Nanobody design against the phosphatase KdsC

The target is 3-deoxy-D-manno-octulosonate 8-phosphate phosphatase (KdsC) from Gemmatimonadota; the sequence shown may be one domain of it. The site is formed mainly by helices and their adjoining loops, and the binder is a 125-residue nanobody. All structures and binding effects here, however plausible, are computed predictions and not measurements.

Target sequence: MPQTTARQIRLVVFDVDGVMTDGGIYMGEAGDGNPLELKRFNVQDGLGIKFLQAANLQVALLSGRVSEATRMRAAELGVRDVFQDAGARKIPVLQRLLDARGLGWSAVALLGDDLADLPVLRRVGLPATVADAAPEVLRVAAWQSTRRGGHGAVREFVEALLRARGEWTGLVDEYCRKRSG

Starting nanobody: QVQLVETGGGLVQTGGSLRLSCKASGRITDNAVFGWFRQAPGKERDFVAKIAIFLDVTTYADSVKGRFTISRDNASNMVYLLMNNLKPEDTAVYYCAAPNQLSGPGLRPSEYDYWGQGTQVTVSS

Predicted structure:
């Protein structure tokens, strides 16, 4: 990961399914008869996202699927910028966010895995992907995790980004200090 | 869901010090962020400082950096703003604020959902 590119990043965007999850969707019915959708999120990824926020990087979730599980996970992690669009038109959604924040596309890192991510991956300053991404995504990515989606790929990306920025070791030290009582 | 009450304002001479306090009550999570803003007469509310609970990460406006210190007491849910080397241009109503969930860098008043009533700080020559 180029240090110059990493230092320019101000916004980190994650696709949800196949990135924060393994792409599995558990569907059913709640006890009150309402639809229930479950996703499995990785705990190490969650701490990674908290470290991004501690580094004063903005975080957004960008999904082509509307899911209560995603809203719940975002709330747990303190991520307010959650965009769930069933039409999967990610460029207009992300452009509006960039305009609201005064950011250009070069300030964006995006971790994606599948065909719906290609348009935004071609525009961002740091296109990233996971070990089990679609071949088309691999061709445009500047960085690929060794871990699969839902199995620590987000955490691996966060570590790589923050190391390239020279910030990882200091954040880990502070985290350990705060937990030592 | 969060209520904020500021105290500690007052009149102080140039070069003096003052500590503002913000008592936070309600639902406070490890995602919580607290900010201090100030509003001089005839001006918009300006960012002063913020603290994120997760690692007590602080951010300061350039105009106060090195003079002001934001801190918190975990046991009492108090957020403090220690203001040293005060100048007449620091005269303003100071507001404690918190977002429901922070969106963006936290430097603009529009990113904050809950506000205290404000406390007046007046710095005389």
């Amino acid at each position: 990961m180029p240090q110059t590119t990493a230092r320019q990043i101000r916004l980190v965007v994650f696709d949800v399914d196949g990135v924060m999850t393994d792409g599995g969707i558990y569907m059913g019915e709640a006890g009150d008869g309402n639809p229930l959708e479950l996703k499995r999120f990785n705990v190490q990824d969650g701490l990674g996202i908290k470290f991004l926020q501690a580094a004063n990087l903005q975080v957004a979730l960008l999904s082509g699927r509307v899911s209560e599980a995603t809203r719940m996970r975002a709330a747990e992690l303190g991520v307010r910028d959650v965009f769930q669009d069933a039409g999967a038109r990610k460029i207009p959604v992300l452009q509006r966010l960039l305009d609201a924040r005064g950011l250009g596309w070069s300030a964006v890192a995006l971790l994606g895995d599948d065909l719906a991510d290609l348009p935004v991956l071609r525009r961002v300053g740091l296109p990233a992907t996971v070990a089990d991404a679609a071949p088309e995504v691999l061709r445009v990515a500047a960085w690929q995790s060794t871990r699969r989606g839902g199995h620590g790929a987000v955490r691996e990306f966060v570590e790589a980004l923050l190391r390239a920025r020279g910030e990882w070791t200091g954040l880990v030290d502070e985290y350990c200090r705060k937990r030592s009582g | 869901q969060v209520q904020l009450v500021e105290t500690g304002g007052g009149l102080v001479q140039t070069g003096g010090s003052l500590r503002l306090s913000c008592k936070a009550s309600g639902r406070i999570t490890d995602n919580a962020v607290f900010g201090w803003f100030r509003q001089a007469p005839g001006k918009e509310r300006d960012f002063v400082a913020k603290i994120a609970i997760f690692l007590d990460v602080t951010t300061y406006a350039d105009s106060v950096k090195g003079r002001f210190t934001i801190s918190r007491d975990n046991a009492s849910n108090m957020v403090y703003l220690l203001m040293n080397n005060l100048k007449p241009e620091d005269t303003a109503v100071y507001y404690c604020a918190a977002p429901n969930q922070l969106s963006g860098p936290g430097l603009r008043p529009s990113e904050y959902d809950y506000w205290g009533q404000g406390t007046q700080v007046t710095v005389s020559s």

Residues are numbered sequentially along each chain, without an antibody numbering scheme. At the start, the nanobody's CDR2 lies against the target's L47, F51, A54 and Y175, CDR1 meets target K50 and A75 to G78, and CDR3 reaches target Q58, R80, D81 and R101. Each trial makes replacements in the parent, the best design so far.

Trial 1. The replacements are D to Y at position 30 in CDR1 and S to G at position 103 in CDR3. D30 forms a salt bridge with target K50, while S103 rests on target R80 and hydrogen bonds to target D81 and R101. The variant is predicted to bind much worse and is dropped. It has no reliable pose. Losing either the charge or the hydroxyl could be responsible.

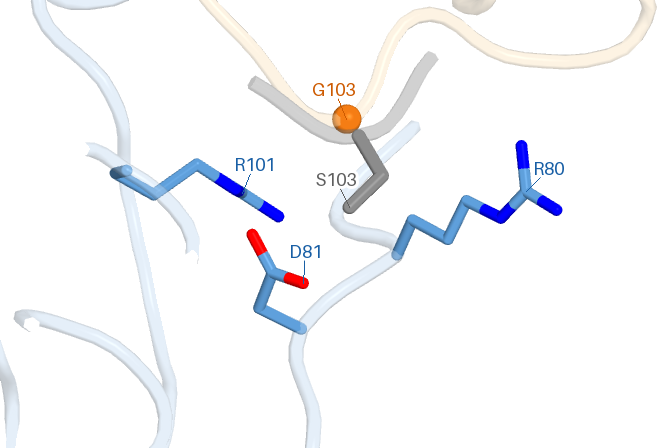
S to G at position 103 near target R80, D81 and R101, with the old side chain gray, the new residue orange and the target blue. Only one of the repeated predictions is pictured each time, with dashes for its possible hydrogen bonds; the text counts only contacts that most of the models share.

Trial 2. P to S at position 105 replaces a CDR3 proline that lies against target Q58. Predicted binding is reduced, so the parent stays. The variant's placement is uncertain, but removing the proline ring may loosen the loop in this parent.

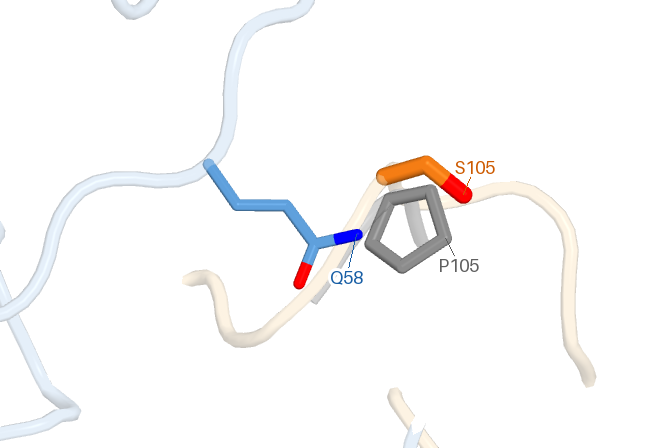
P to S at position 105, beside target Q58.

Trial 3. This trial combines D to L at position 56, S to T at 103 and G to N at 104. In CDR2, D56 forms a salt bridge with target K178. S103 contacts target R80, D81 and R101, and G104 grazes target Q58, D81 and R101. The result is expected to be a much weaker binder and is discarded. No dependable complex emerges; the lost charge pair and added bulk in CDR3 are both possible causes.

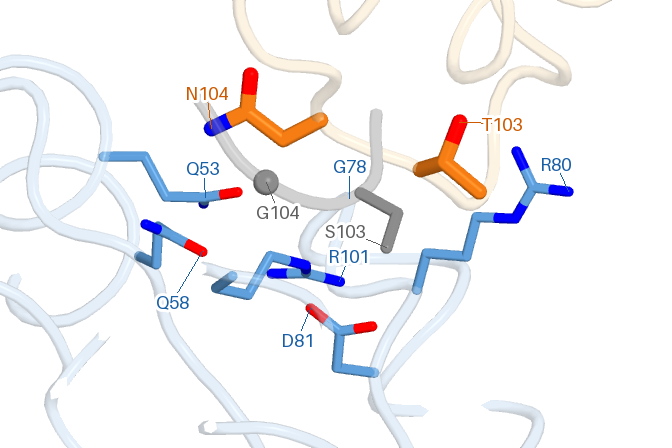
G to N at position 104 and S to T at 103, overlaid on the parent's pose near target Q58, R80, D81 and R101.

Trial 4. CDR3 receives Q to L at position 101 and L to I at 102. Q101 lies on target R80 and hydrogen bonds to it through the backbone; L102 only brushes target G78 and R80. Predicted binding is improved, and both replacements are kept. L101 retains the R80 contacts and adds packing on target A75, G78 and V79. I102 meets target Q53 and forms backbone-to-backbone hydrogen bonds with target G78 and R80. Together they probably seat CDR3 more closely along the target loop. Elsewhere, binder N31 trades its contacts with target K50 and G78 for a hydrogen bond to the target's L77 backbone, while binder L55 gains target L171 and binder F54 loses target A54.

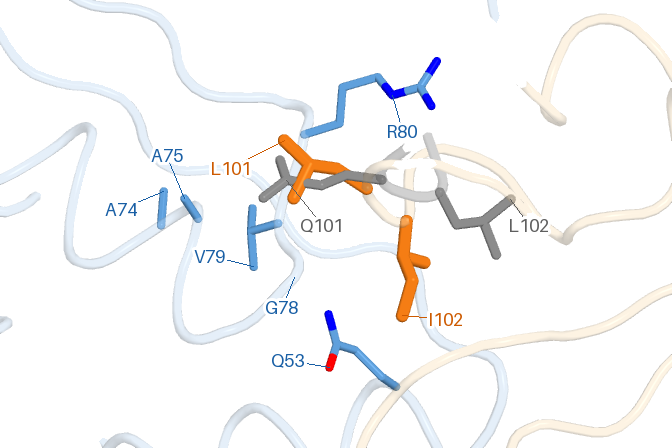
Q to L at position 101 and L to I at 102, with target Q53, A75, G78, V79 and R80.

Trial 5. The replacements are D to F at position 30, N to I at 31 and P to F at 99. D30 pairs with target K50, N31 hydrogen bonds to the target's L77 backbone, and P99 in CDR3 skims target R80. The combination is predicted to be very harmful and is not kept. Its pose is unresolved. Greasy side chains cannot make CDR1's polar bonds, though the bulk at 99 may also matter.

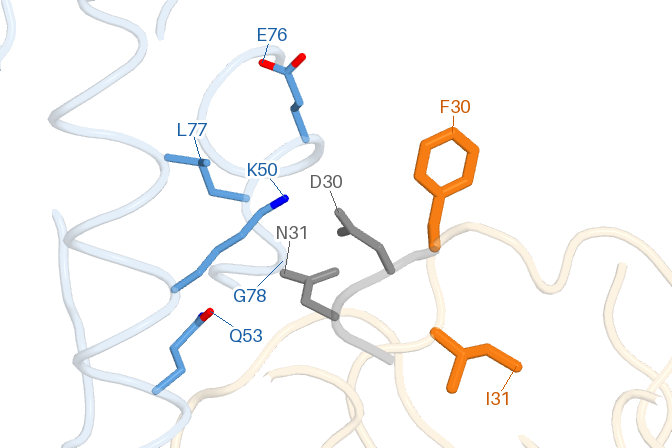
N to I at position 31 and D to F at 30, overlaid on the parent's pose near target K50, E76, L77 and G78.

Trial 6. L to Y at position 55 alters a CDR2 residue nestled among target F51, A54, L171, E174 and Y175. This variant is predicted to bind far worse, leaving the parent in place. No convincing pose is found. A long, rigid ring with a hydroxyl probably fits poorly where leucine sits.

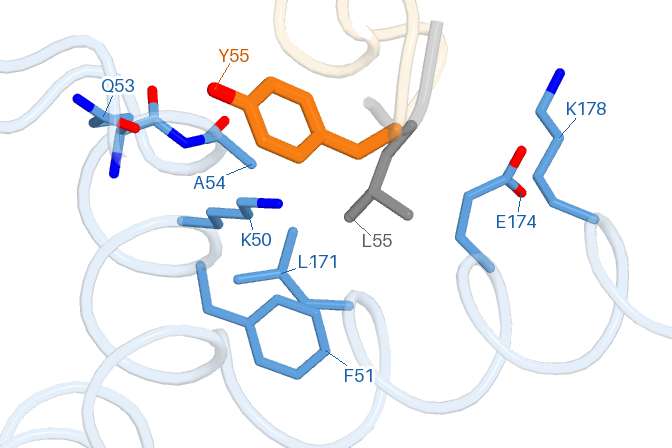
L to Y at position 55, overlaid on the parent's pose near target F51, A54, L171 and E174.

Trial 7. P to S at position 105 returns, now in the parent carrying L101 and I102. The proline still rests on target Q58. The variant is expected to be a stronger binder and becomes the parent. Serine makes only light contact with Q58, while binder T59 gains a hydrogen bond to target N56. The contrast with trial 2 suggests that the effect depends on how neighbouring residues seat CDR3.

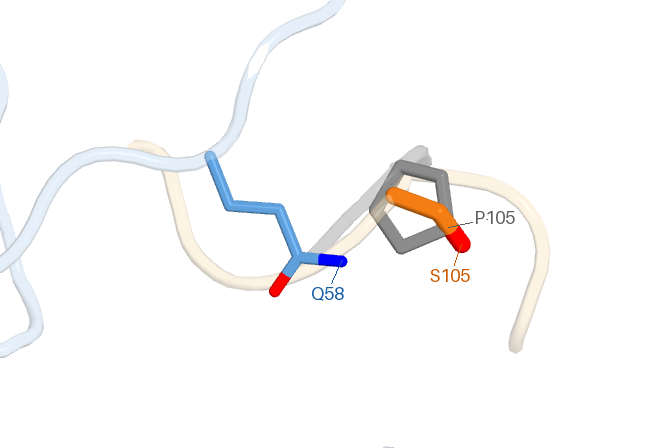
P to S at position 105, with target Q58.

Trial 8. G to D at position 104 adds a side chain where glycine lightly touches target Q58, D81 and R101. Predicted binding is greatly reduced, and glycine stays. The variant cannot be placed reliably. Aspartate may crowd the site, repel target D81 or disfavor a backbone shape that glycine allows.

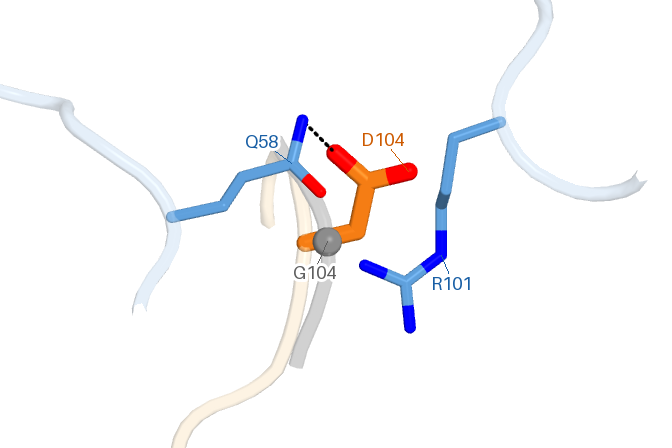
G to D at position 104, near target Q58 and R101.

Trial 9. A to L at position 52 enlarges a CDR2 residue with no consistent target contact. The replacement is predicted to be helpful and is carried forward. Leucine reaches target Q53 and A54, likely filling space that alanine leaves empty.

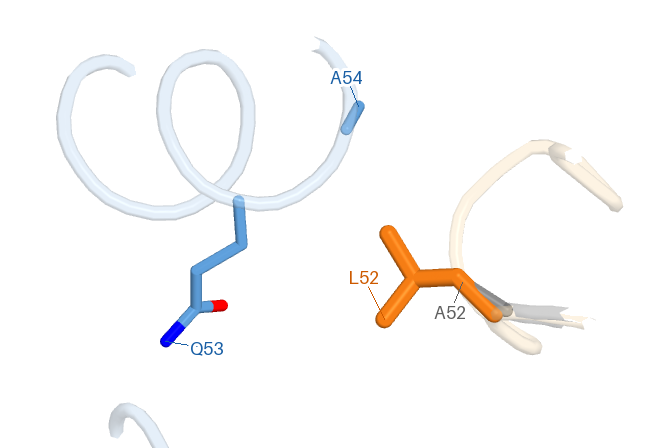
A to L at position 52, with target Q53 and A54.

Trial 10. P to V at position 99 changes a residue that makes no lasting target contact in this parent. The variant is predicted to bind better, so valine is kept. V99 only grazes target R80, but binder N31 gains a hydrogen bond to the target's E76 backbone and packing on G78. The benefit may therefore be indirect, through the positioning of CDR1.

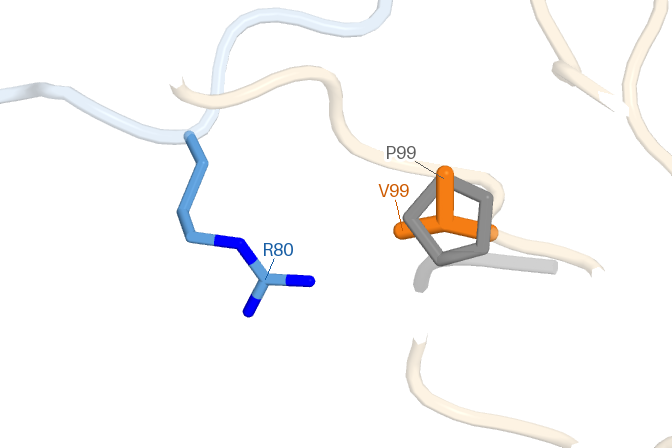
V in place of P at position 99, near target R80.

Trial 11. S to D at position 110 adds a charge at a CDR3 position with no steady target contact. Predicted binding is essentially unchanged, and the parent is retained. Aspartate also stays clear of the target, which probably explains the indifference.

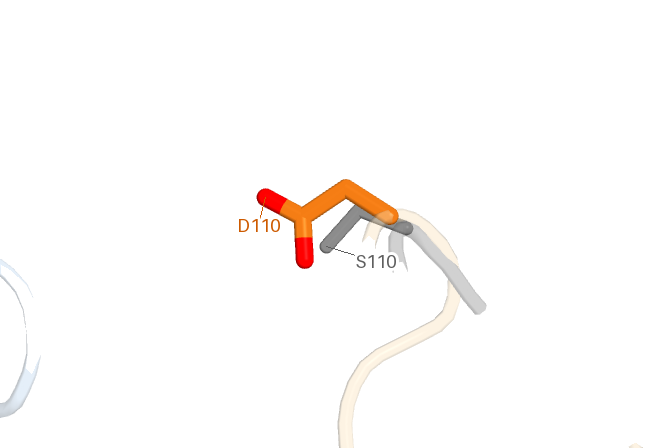
S to D at position 110, with no target residue close enough to draw.

Trial 12. The replacements are L to W at position 52, F to R at 54 and S to V at 103. L52 touches target Q53 and A54; F54 sits among target L47, K50, F51, A54 and Y175; S103 contacts target R80, D81 and R101. The variant is expected to be a far weaker binder and is set aside. It lacks a trustworthy pose. Tryptophan's size, arginine's charge in a largely nonpolar patch and the missing serine hydroxyl could each contribute.

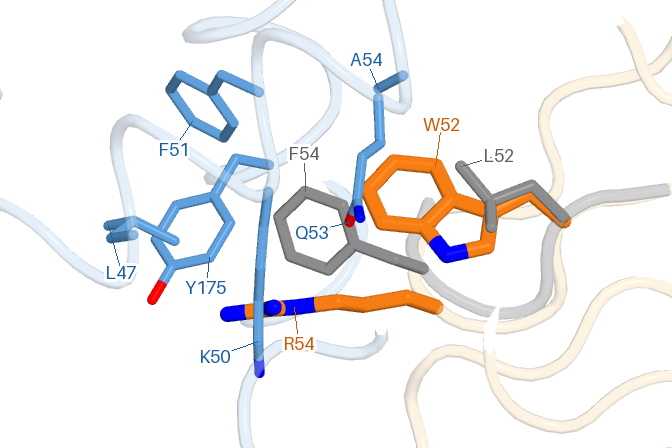
F to R at position 54 and L to W at 52, overlaid on the parent's pose near target L47, K50, F51, Q53, A54 and Y175.

Trial 13. N to Y at position 31 replaces a residue that hydrogen bonds to the target's E76 backbone and lies against L77 and G78. This is predicted to be strongly harmful, so asparagine remains. The binding pose is unclear. Like isoleucine in trial 5, tyrosine lacks the small amide that appears suited to this stretch of backbone.

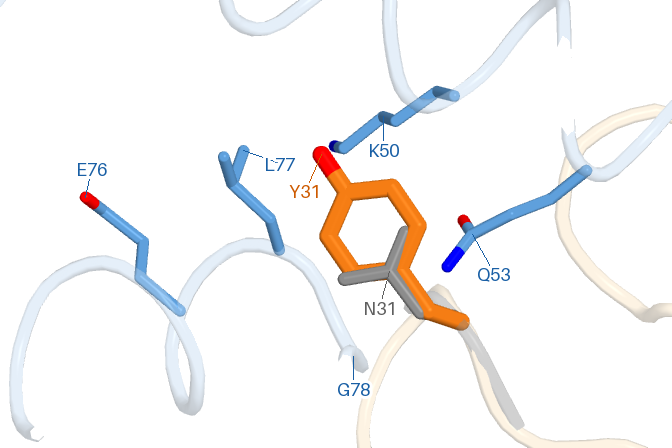
N to Y at position 31, overlaid on the parent's pose near target E76, L77 and G78.

Trial 14. F to Y at position 54 adds a hydroxyl to the ring contacting target L47, K50, F51, A54 and Y175. Predicted binding is sharply reduced, and phenylalanine is retained. Tyrosine keeps target K50, F51 and Y175 but loses L47 and A54, and binder L55 loses target F51. The hydroxyl probably prevents the ring from settling into the nonpolar patch.

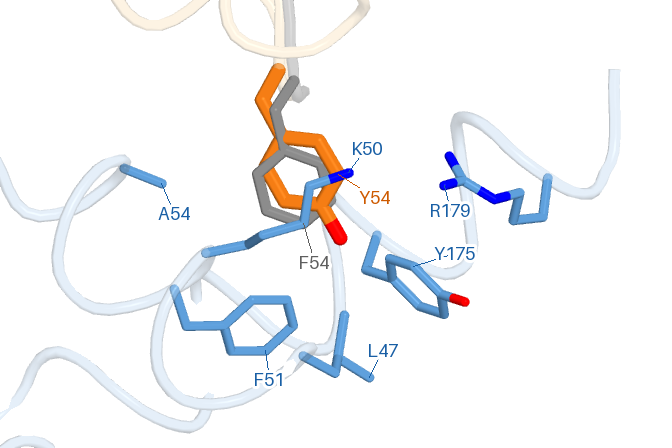
F to Y at position 54, with target L47, K50, F51, A54 and Y175.

Trial 15. I to V at position 53 in CDR2 accompanies G to L at 106 and L to Y at 107 in CDR3. None of the old residues touches the target consistently. The variant is predicted to bind better, and all three replacements are kept. The new residues make no steady contact either, and binder L52 loses target Q53, so the contacts do not explain the gain.

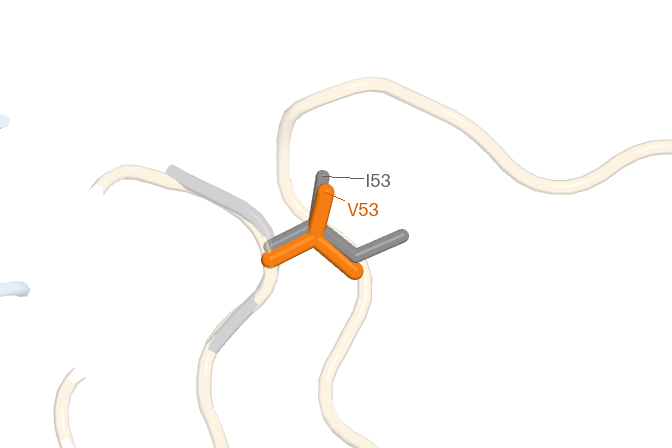
I to V at position 53, with no target residue near enough to show.

The design from trial 15 is the best overall and is expected to be a much stronger binder than the start. It carries L52, V53, V99, L101, I102, S105, L106 and Y107.

Final nanobody: QVQLVETGGGLVQTGGSLRLSCKASGRITDNAVFGWFRQAPGKERDFVAKILVFLDVTTYADSVKGRFTISRDNASNMVYLLMNNLKPEDTAVYYCAAVNLISGSLYRPSEYDYWGQGTQVTVSS

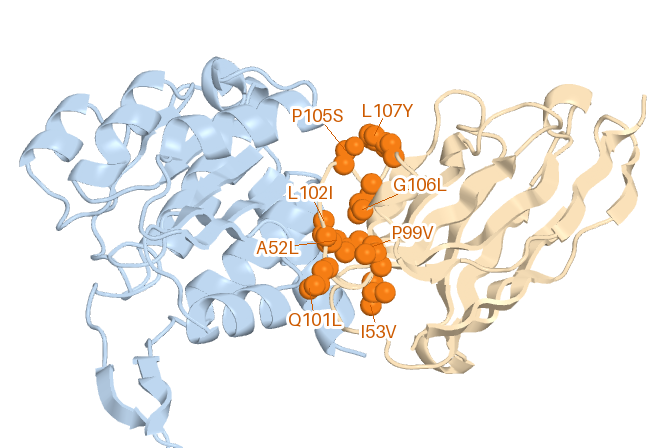
The final complex, with the target pale blue, the binder pale orange and side chains that differ from the start as orange spheres.

Against this target, the predictions favor closely fitting nonpolar side chains in CDR2: F54 and L55 on the patch around target F51 and Y175, and L52 on target A54. In CDR3 they favor L101 and I102 together along target G78 to R80, with glycine at 104. V99 suits this design, as does S105 once L101 and I102 are present.

Polar contacts complete the modelled interface. Binder N31 bonds to target K50 and the E76 backbone, binder K50 and T59 to target N56, and binder S103 to target D81 and R101. Binder D56 and D113 form salt bridges with target K178 and R80, respectively. The predictions argue against tyrosine at 31, 54 or 55 and aspartate at 104. Replacements of D30, D56 and S103 fare poorly too, but appear only in combinations, so their individual importance is uncertain.